Designing an antibody Fv against SAMP2

The target was the ubiquitin-like modifier protein SAMP2, from Haloarculaceae: MDVTCEVLGGGTHELELDADATYGDVLEAVGLSTQEASVLVGDSPVPEDRRIEVDSVQVLRLIKGGATPGGT

The starting antibody Fv was: VH: QVQLVQSGAEVKKPGASVKVSCKASGYTFTDSLMHWVRQAPGQGLEWVGWIFPGEGITFYAQKFRGRVTMTRDTSISTAYMELSRLRSDDTAVYYCARISSGSDSGPQGWDPWGRGTLVTVSS VL: QAVLTQPPSVSGAPGQRVTISCTGSSSNIERNPFVHWYQQLPGTAPKLLIYENNKRPSGVPDRFSGSKSGTSASLAITGLQAEDEADYYCQSYDFDLKRQVFGGGTQLTVL

In silico complex, binder last:
Amino acid sequence: MDVTCEVLGGGTHELELDADATYGDVLEAVGLSTQEASVLVGDSPVPEDRRIEVDSVQVLRLIKGGATPGGT
Amino acid sequence: QVQLVQSGAEVKKPGASVKVSCKASGYTFTDSLMHWVRQAPGQGLEWVGWIFPGEGITFYAQKFRGRVTMTRDTSISTAYMELSRLRSDDTAVYYCARISSGSDSGPQGWDPWGRGTLVTVSS
Amino acid sequence: QAVLTQPPSVSGAPGQRVTISCTGSSSNIERNPFVHWYQQLPGTAPKLLIYENNKRPSGVPDRFSGSKSGTSASLAITGLQAEDEADYYCQSYDFDLKRQVFGGGTQLTVL
Repeated sequence: MDVTCEVLGGGTHELELDADATYGDVLEAVGLSTQEASVLVGDSPVPEDRRIEVDSVQVLRLIKGGATPGGT
Repeated sequence: QVQLVQSGAEVKKPGASVKVSCKASGYTFTDSLMHWVRQAPGQGLEWVGWIFPGEGITFYAQKFRGRVTMTRDTSISTAYMELSRLRSDDTAVYYCARISSGSDSGPQGWDPWGRGTLVTVSS
Repeated sequence: QAVLTQPPSVSGAPGQRVTISCTGSSSNIERNPFVHWYQQLPGTAPKLLIYENNKRPSGVPDRFSGSKSGTSASLAITGLQAEDEADYYCQSYDFDLKRQVFGGGTQLTVL
């Protein structure tokens, strides 16, 4: 199945996933874990173990890390 | 008990700006998306945009881009919506509404809503 | 014009069943697995009534139910009561417009 994934604050990815893929597989495909990010469908968070029912999702990063990068 | 407490009514002239606040309590403010919706007198609901308070990421309806700014202060669990270059047709009640979020909860609608902030724009 | 079309008003007698339609398109209701409904009592903020097409939050009586088929959604209210007199809004997400969309609202009158 083809899924368009927009990582908010990042880039857009065109994913090709198995027909049985879950939203957690979207995170894996973009190199993120469920502790780092959440998948949104129509601005609504979805459980990572739920099967994908849409062709377009967003990924919202939940944790920026506690380090002090050079800047605001 | 989850609550959203909004700032009081505002009266503004055309061309001015307004900043509405929404103070959250009873949940982790940084974990949930917050939507802003307006309702003109006698009219339906119109979506303005959302903010994710954890990262400060925003997404605005195209109609409001360039006039709306959504911010937050995580130290006081408060979200803000500022609308600039006000026109008479911006007269509306402005609501904040939380979405239940997190992979554990599953998708839910918007609950609760704030009580609304009436913004009146008149010359 | 609202992106989702609802009848402007419906009415029913106490104890009757009423339905409120919400007509969208392939870019919203058909593609979006999540349609929500809100009840707005006079002078109050909207309150979540139905989420994810047919689910009720805690405290919403089971006489409220939702369904979705194709490009349309429907809210049904059975055992109509005077306290059900309110405005009702459906909500979806439009994948082409990339925004939240609401129905225009339906004023329910209990006669």

Residues are numbered sequentially along each chain, with HC and LC marking the antibody's heavy and light chains. The site on SAMP2 took in a hydrophobic patch of L8, L40, L60 and L62, a loop from V41 to P47, nearby R50, the stretch from E53 to Q58, and a flank running out to K64. All the structures and outcomes that follow were predicted by a structural model, so they are plausible but have not been checked by experiment.

1. The first design combined HC I99->P and HC P107->L, and predicted affinity decreased sharply. In CDR-H3, I99 had rested against target S44 and P45, and P107 against target V46. The mutant could not be placed reliably, so its contacts were unknown. Adding one proline and removing another may have reshaped the loop.

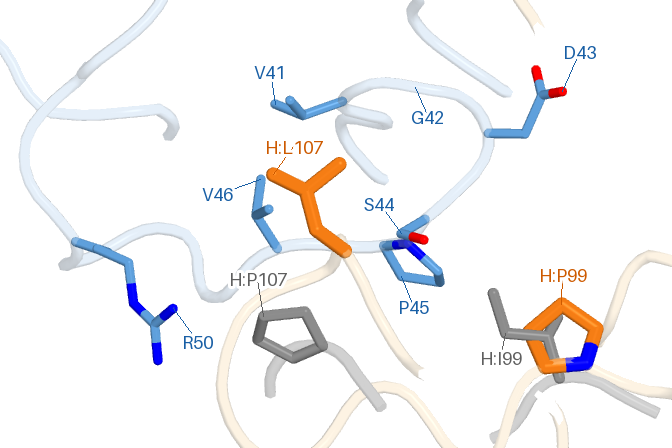
HC I99->P and HC P107->L are laid onto the earlier pose near target S44, P45 and V46, with old side chains gray, new ones orange and target residues blue. Here and below, any dashes link polar atoms that lie close in one sampled model; the description keeps to bonds found in a majority of the models.

2. With HC E55->S and HC D104->W, the antibody was predicted to bind more tightly. In CDR-H2, E55 had only skimmed target R61, L62 and I63, whereas serine settled against target K64. In CDR-H3, D104 had lacked a steady partner, and tryptophan brushed target P45. A better fit for the small serine was one possible cause, though either mutation could have contributed. This became the working design.

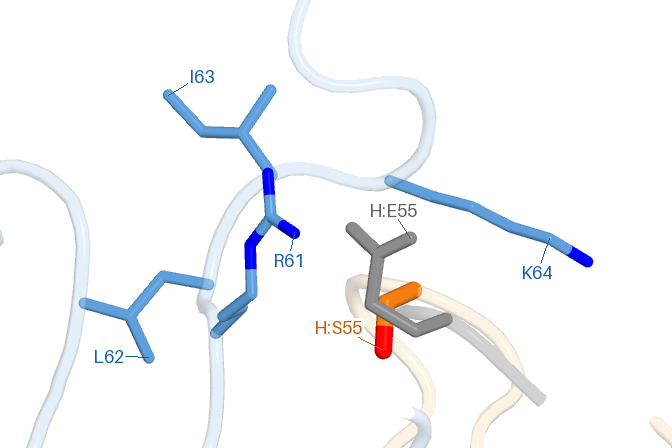
HC E55->S is shown beside target R61, L62, I63 and K64.

3. HC F59->L, made alone, was expected to help. The CDR-H2 phenylalanine had grazed target Q58, and leucine grazed both Q58 and D43. Such faint contacts did not really explain the gain. The mutation joined the working design.

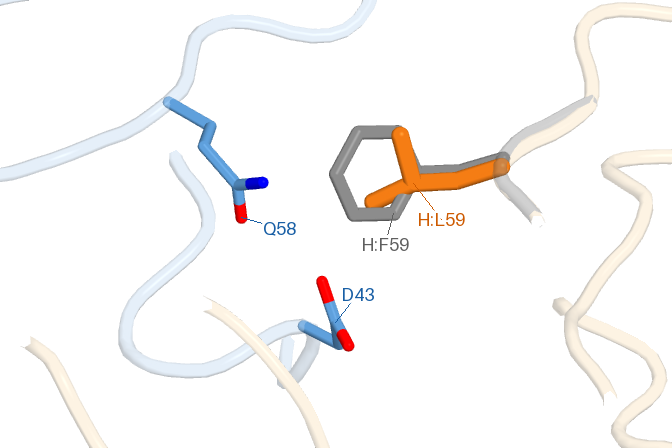
HC F59->L is shown with target D43 and Q58.

4. Pairing HC Q108->N with LC R31->N left predicted affinity about the same. HC N108 met target S44, where glutamine had made no lasting contact. LC R31, in CDR-L1, gave up its salt bridge to target D55, and the asparagine just reached target V54. LC E52 also lost its bridge to target R50, and LC F95 its contact with target S56. Either the gain offset the losses or those contacts were worth little. Neither mutation was kept.

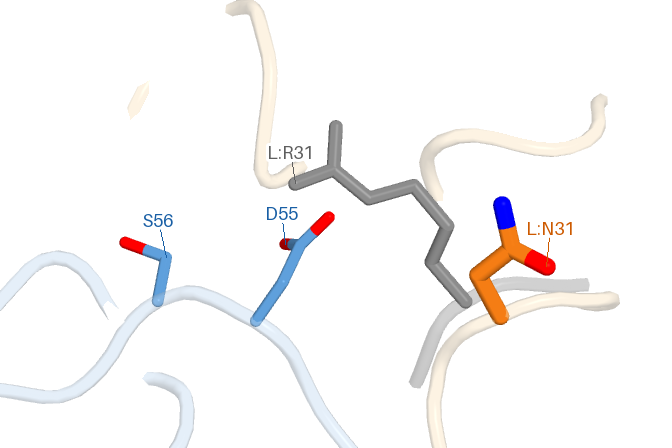
LC R31->N appears beside target D55 and S56.

5. Next came HC W104->M with LC P33->K, a design predicted to bind much more weakly. Methionine lay against target P45, replacing tryptophan's light touch on P47. In CDR-L1, proline had covered target V41 and V54, while lysine met target E53 instead. HC Q108 gained contact with target S44 and P45, and the LC E52 salt bridge disappeared. Trading a compact nonpolar residue beside two valines for a long charged one may have been costly. The working design stood.

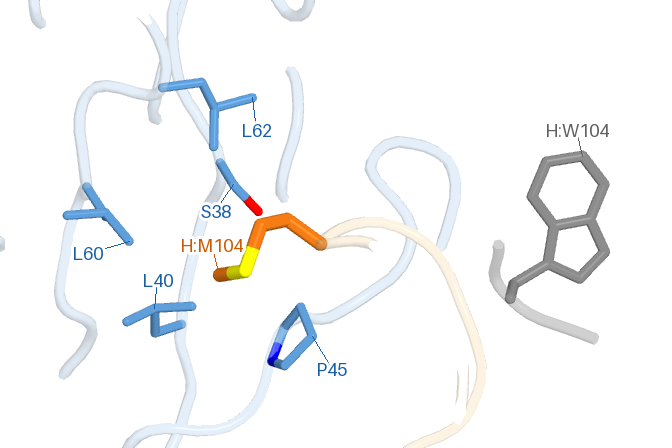
HC W104->M is shown with target L40, P45, L60 and L62, the old binder laid onto the new pose.

6. HC F52->Y made no appreciable difference to predicted affinity. Either ring, in CDR-H2, sat against target L60 and L62. Tyrosine added a hydrogen bond to the backbone of target I63, but HC I57 lost contact with target L60. A new hydrogen bond often buys little, since both partners must give up water. Phenylalanine stayed.

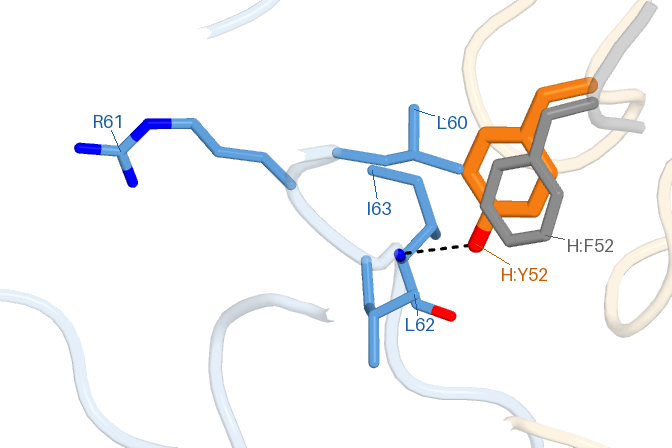
HC F52->Y appears alongside target L60 through I63.

7. Together, HC L33->W and HC I57->D were expected to hurt badly. L33, in CDR-H1, had been just within reach of target L40, D43 and L60, and I57, in CDR-H2, had leaned on target L60. No dependable structure of the complex emerged. Tryptophan may have been too bulky, or aspartate too polar for the leucine patch, and both were dropped.

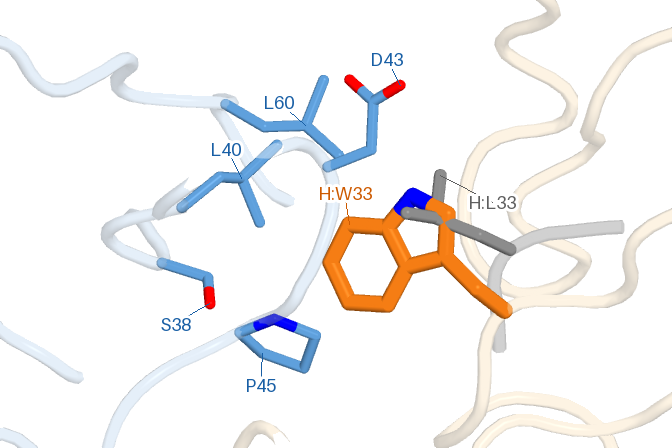
HC L33->W is shown with target L40, D43 and L60.

8. LC E52->Y and LC Y93->T brought a large decrease in predicted affinity. In CDR-L2, the salt bridge to target R50 went with nothing steady in its place. In CDR-L3, Y93 had spanned target G42 and D43, while threonine reached only G42. Design 4 had lost the same bridge without a net penalty, which pointed tentatively to the missing ring. The working design was unchanged.

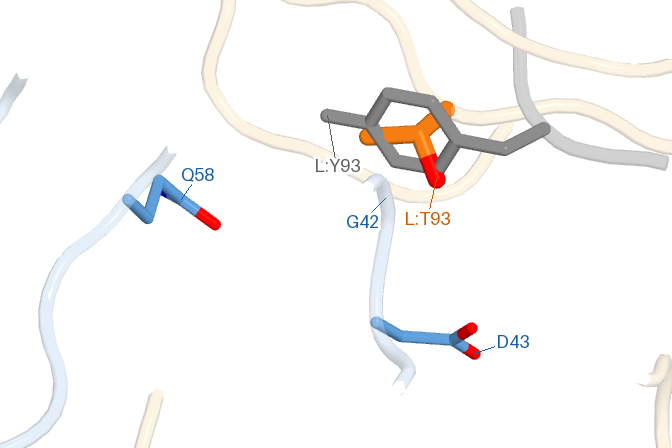
LC Y93->T is shown near target G42, D43 and Q58.

9. A design carrying HC L59->F and HC W104->G was predicted to bind more weakly, and was set aside. Phenylalanine gave up leucine's faint contact with target D43, and glycine lost tryptophan's with target P47. Undoing design 3 could have accounted for the decline, so the value of the tryptophan remained open.

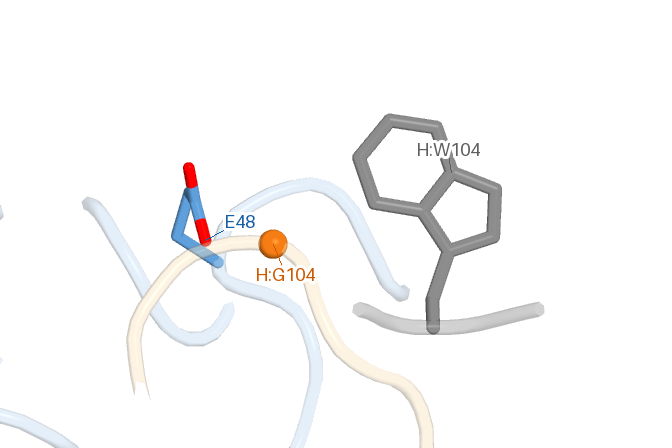
HC W104->G is shown near target E48, the old binder laid onto the new pose.

10. When HC W50->N was combined with LC F34->H, predicted affinity decreased steeply. W50, in CDR-H2, had contacted target L8 and D43 and hydrogen-bonded to the latter. F34, in CDR-L1, had lain against target V41 and V46. The mutant's placement was uncertain, but smaller, more polar residues probably covered those nonpolar groups poorly. Neither was carried forward.

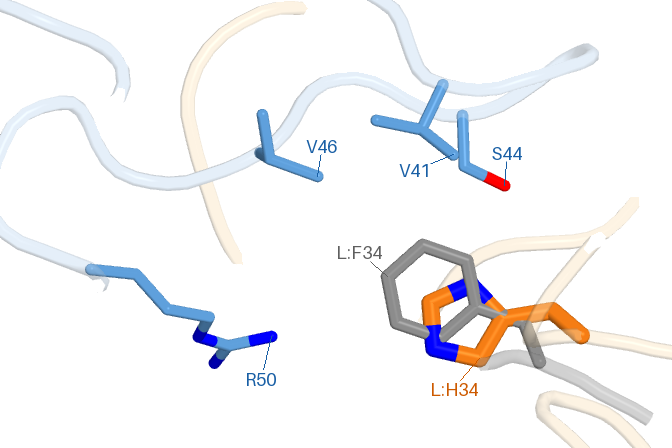
LC F34->H appears with target V41, S44, V46 and R50.

11. With LC Y93->H alone, predicted affinity held roughly level. Histidine kept the contact with target G42 and exchanged tyrosine's packing against target D43 for a hydrogen bond. Another flat, polar ring apparently served as well, though the working design retained tyrosine.

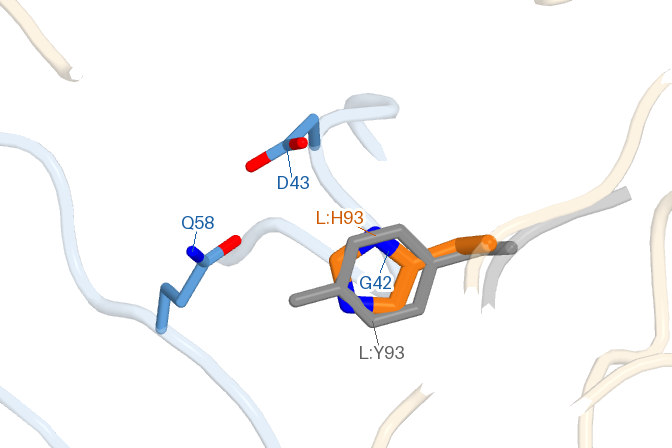
LC Y93->H is shown beside target G42, D43 and Q58.

12. HC Q108->S plus LC Y93->G was expected to hurt greatly, and was not adopted. HC Q108 had held no steady contact, whereas LC Y93 had covered target G42 and D43. The model gave no trustworthy arrangement for the mutant, but as in design 8, loss of the ring was the likelier cause.

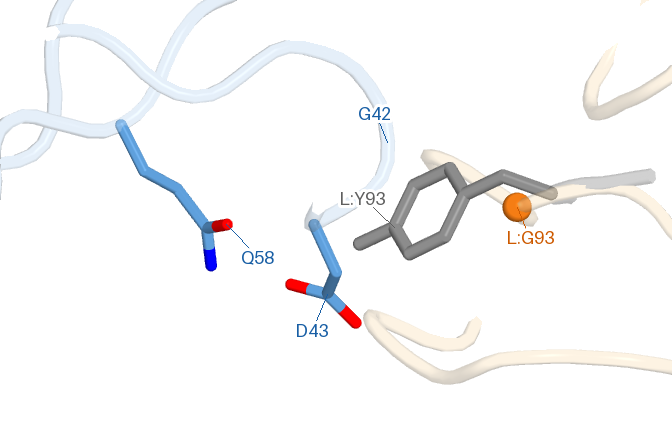
LC Y93->G appears near target G42, D43 and Q58.

13. Two CDR-L3 mutations, LC F95->T and LC Q100->H, gave a design predicted to bind far more weakly. F95 had rested on target S56, and Q100 had hydrogen-bonded to target D43 and the backbone of G42. The new contacts could not be established, though histidine may have been unable to match glutamine's bonding geometry. Both original residues stayed.

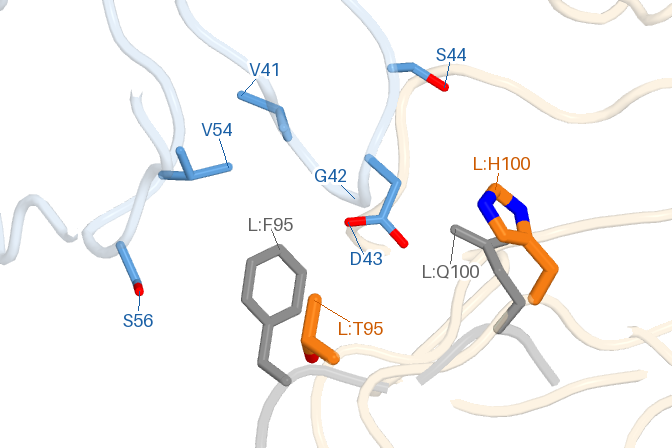
LC F95->T and LC Q100->H are shown with target G42, D43, V54 and S56.

14. After HC W50->Q and HC W104->Y, predicted affinity decreased markedly, and the pair was discarded. HC W104 had merely brushed target P47, while HC W50 had engaged target L8 and D43. This complex too was unresolved. As in design 10, suspicion fell on losing W50, since an amide can donate a hydrogen bond but lacks the indole's broad surface.

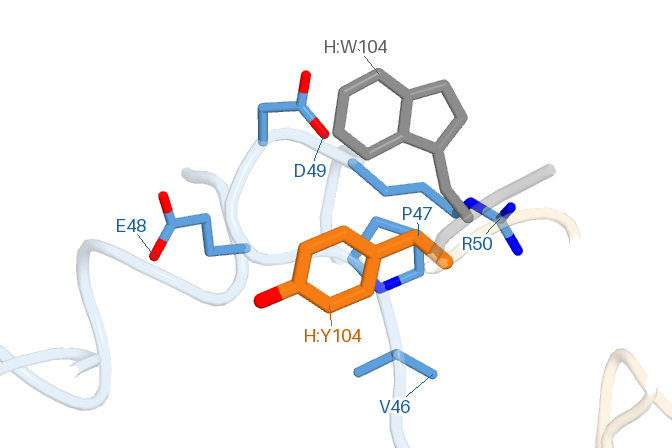
HC W104->Y is shown beside target V46 through R50.

15. With HC L33->I and HC G56->D, predicted affinity increased. Isoleucine sat against target L40 and L60, which leucine had hardly reached. In CDR-H2, aspartate formed a salt bridge with target K64, where glycine had had no steady partner. HC W50 also gained contact with target L40 and L60, and HC S55 hydrogen-bonded to the backbone of target R61. Closer packing and charge pairing may both have contributed, and both mutations entered the working design.

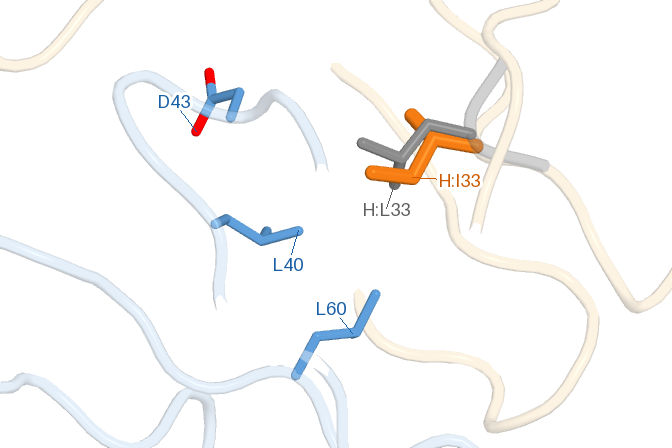
HC L33->I is shown with target L40, D43 and L60.

Design 15 was the best overall, predicted to bind far more tightly than the start, with a confidently modelled interface. It carried HC L33->I, E55->S, G56->D, F59->L and D104->W, with the light chain unchanged.

Its sequence was: VH: QVQLVQSGAEVKKPGASVKVSCKASGYTFTDSIMHWVRQAPGQGLEWVGWIFPGSDITLYAQKFRGRVTMTRDTSISTAYMELSRLRSDDTAVYYCARISSGSWSGPQGWDPWGRGTLVTVSS VL: QAVLTQPPSVSGAPGQRVTISCTGSSSNIERNPFVHWYQQLPGTAPKLLIYENNKRPSGVPDRFSGSKSGTSASLAITGLQAEDEADYYCQSYDFDLKRQVFGGGTQLTVL

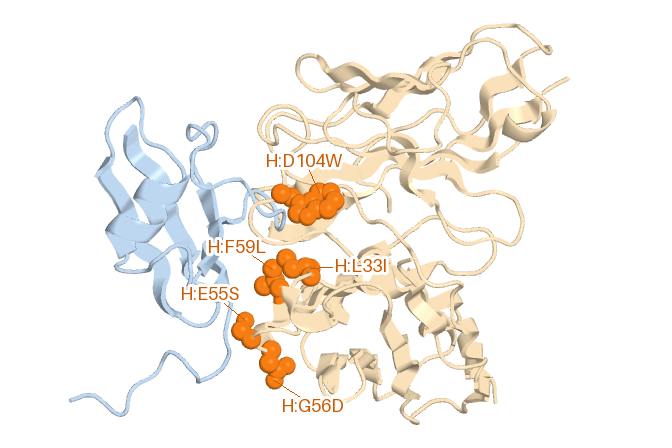
The whole final complex is shown with the target pale blue, the binder pale orange and side chains that differ from the start as orange spheres.

So what did SAMP2 want from a binder? Over its leucine patch, the predictions favored nonpolar cover: isoleucines at HC 33 and 57, tryptophan at HC 50, and phenylalanine or tyrosine at HC 52. Beside target K64, they favored a small serine at HC 55 and an acid at HC 56. Around the target's V41 to V46 loop, they favored phenylalanine at LC 34, a tyrosine or histidine ring at LC 93, and hydrogen-bonding glutamine at LC 100. Leucine over phenylalanine at HC 59 was the only gain traced to a single mutation, and most other preferences were inferred from pairs.

The salt bridges to target R50 and D55 looked more negotiable. The predictions argued against moving prolines in CDR-H3, crowding HC 33, putting charge at HC 57 or LC 33, and stripping the rings from HC 50 or LC 93.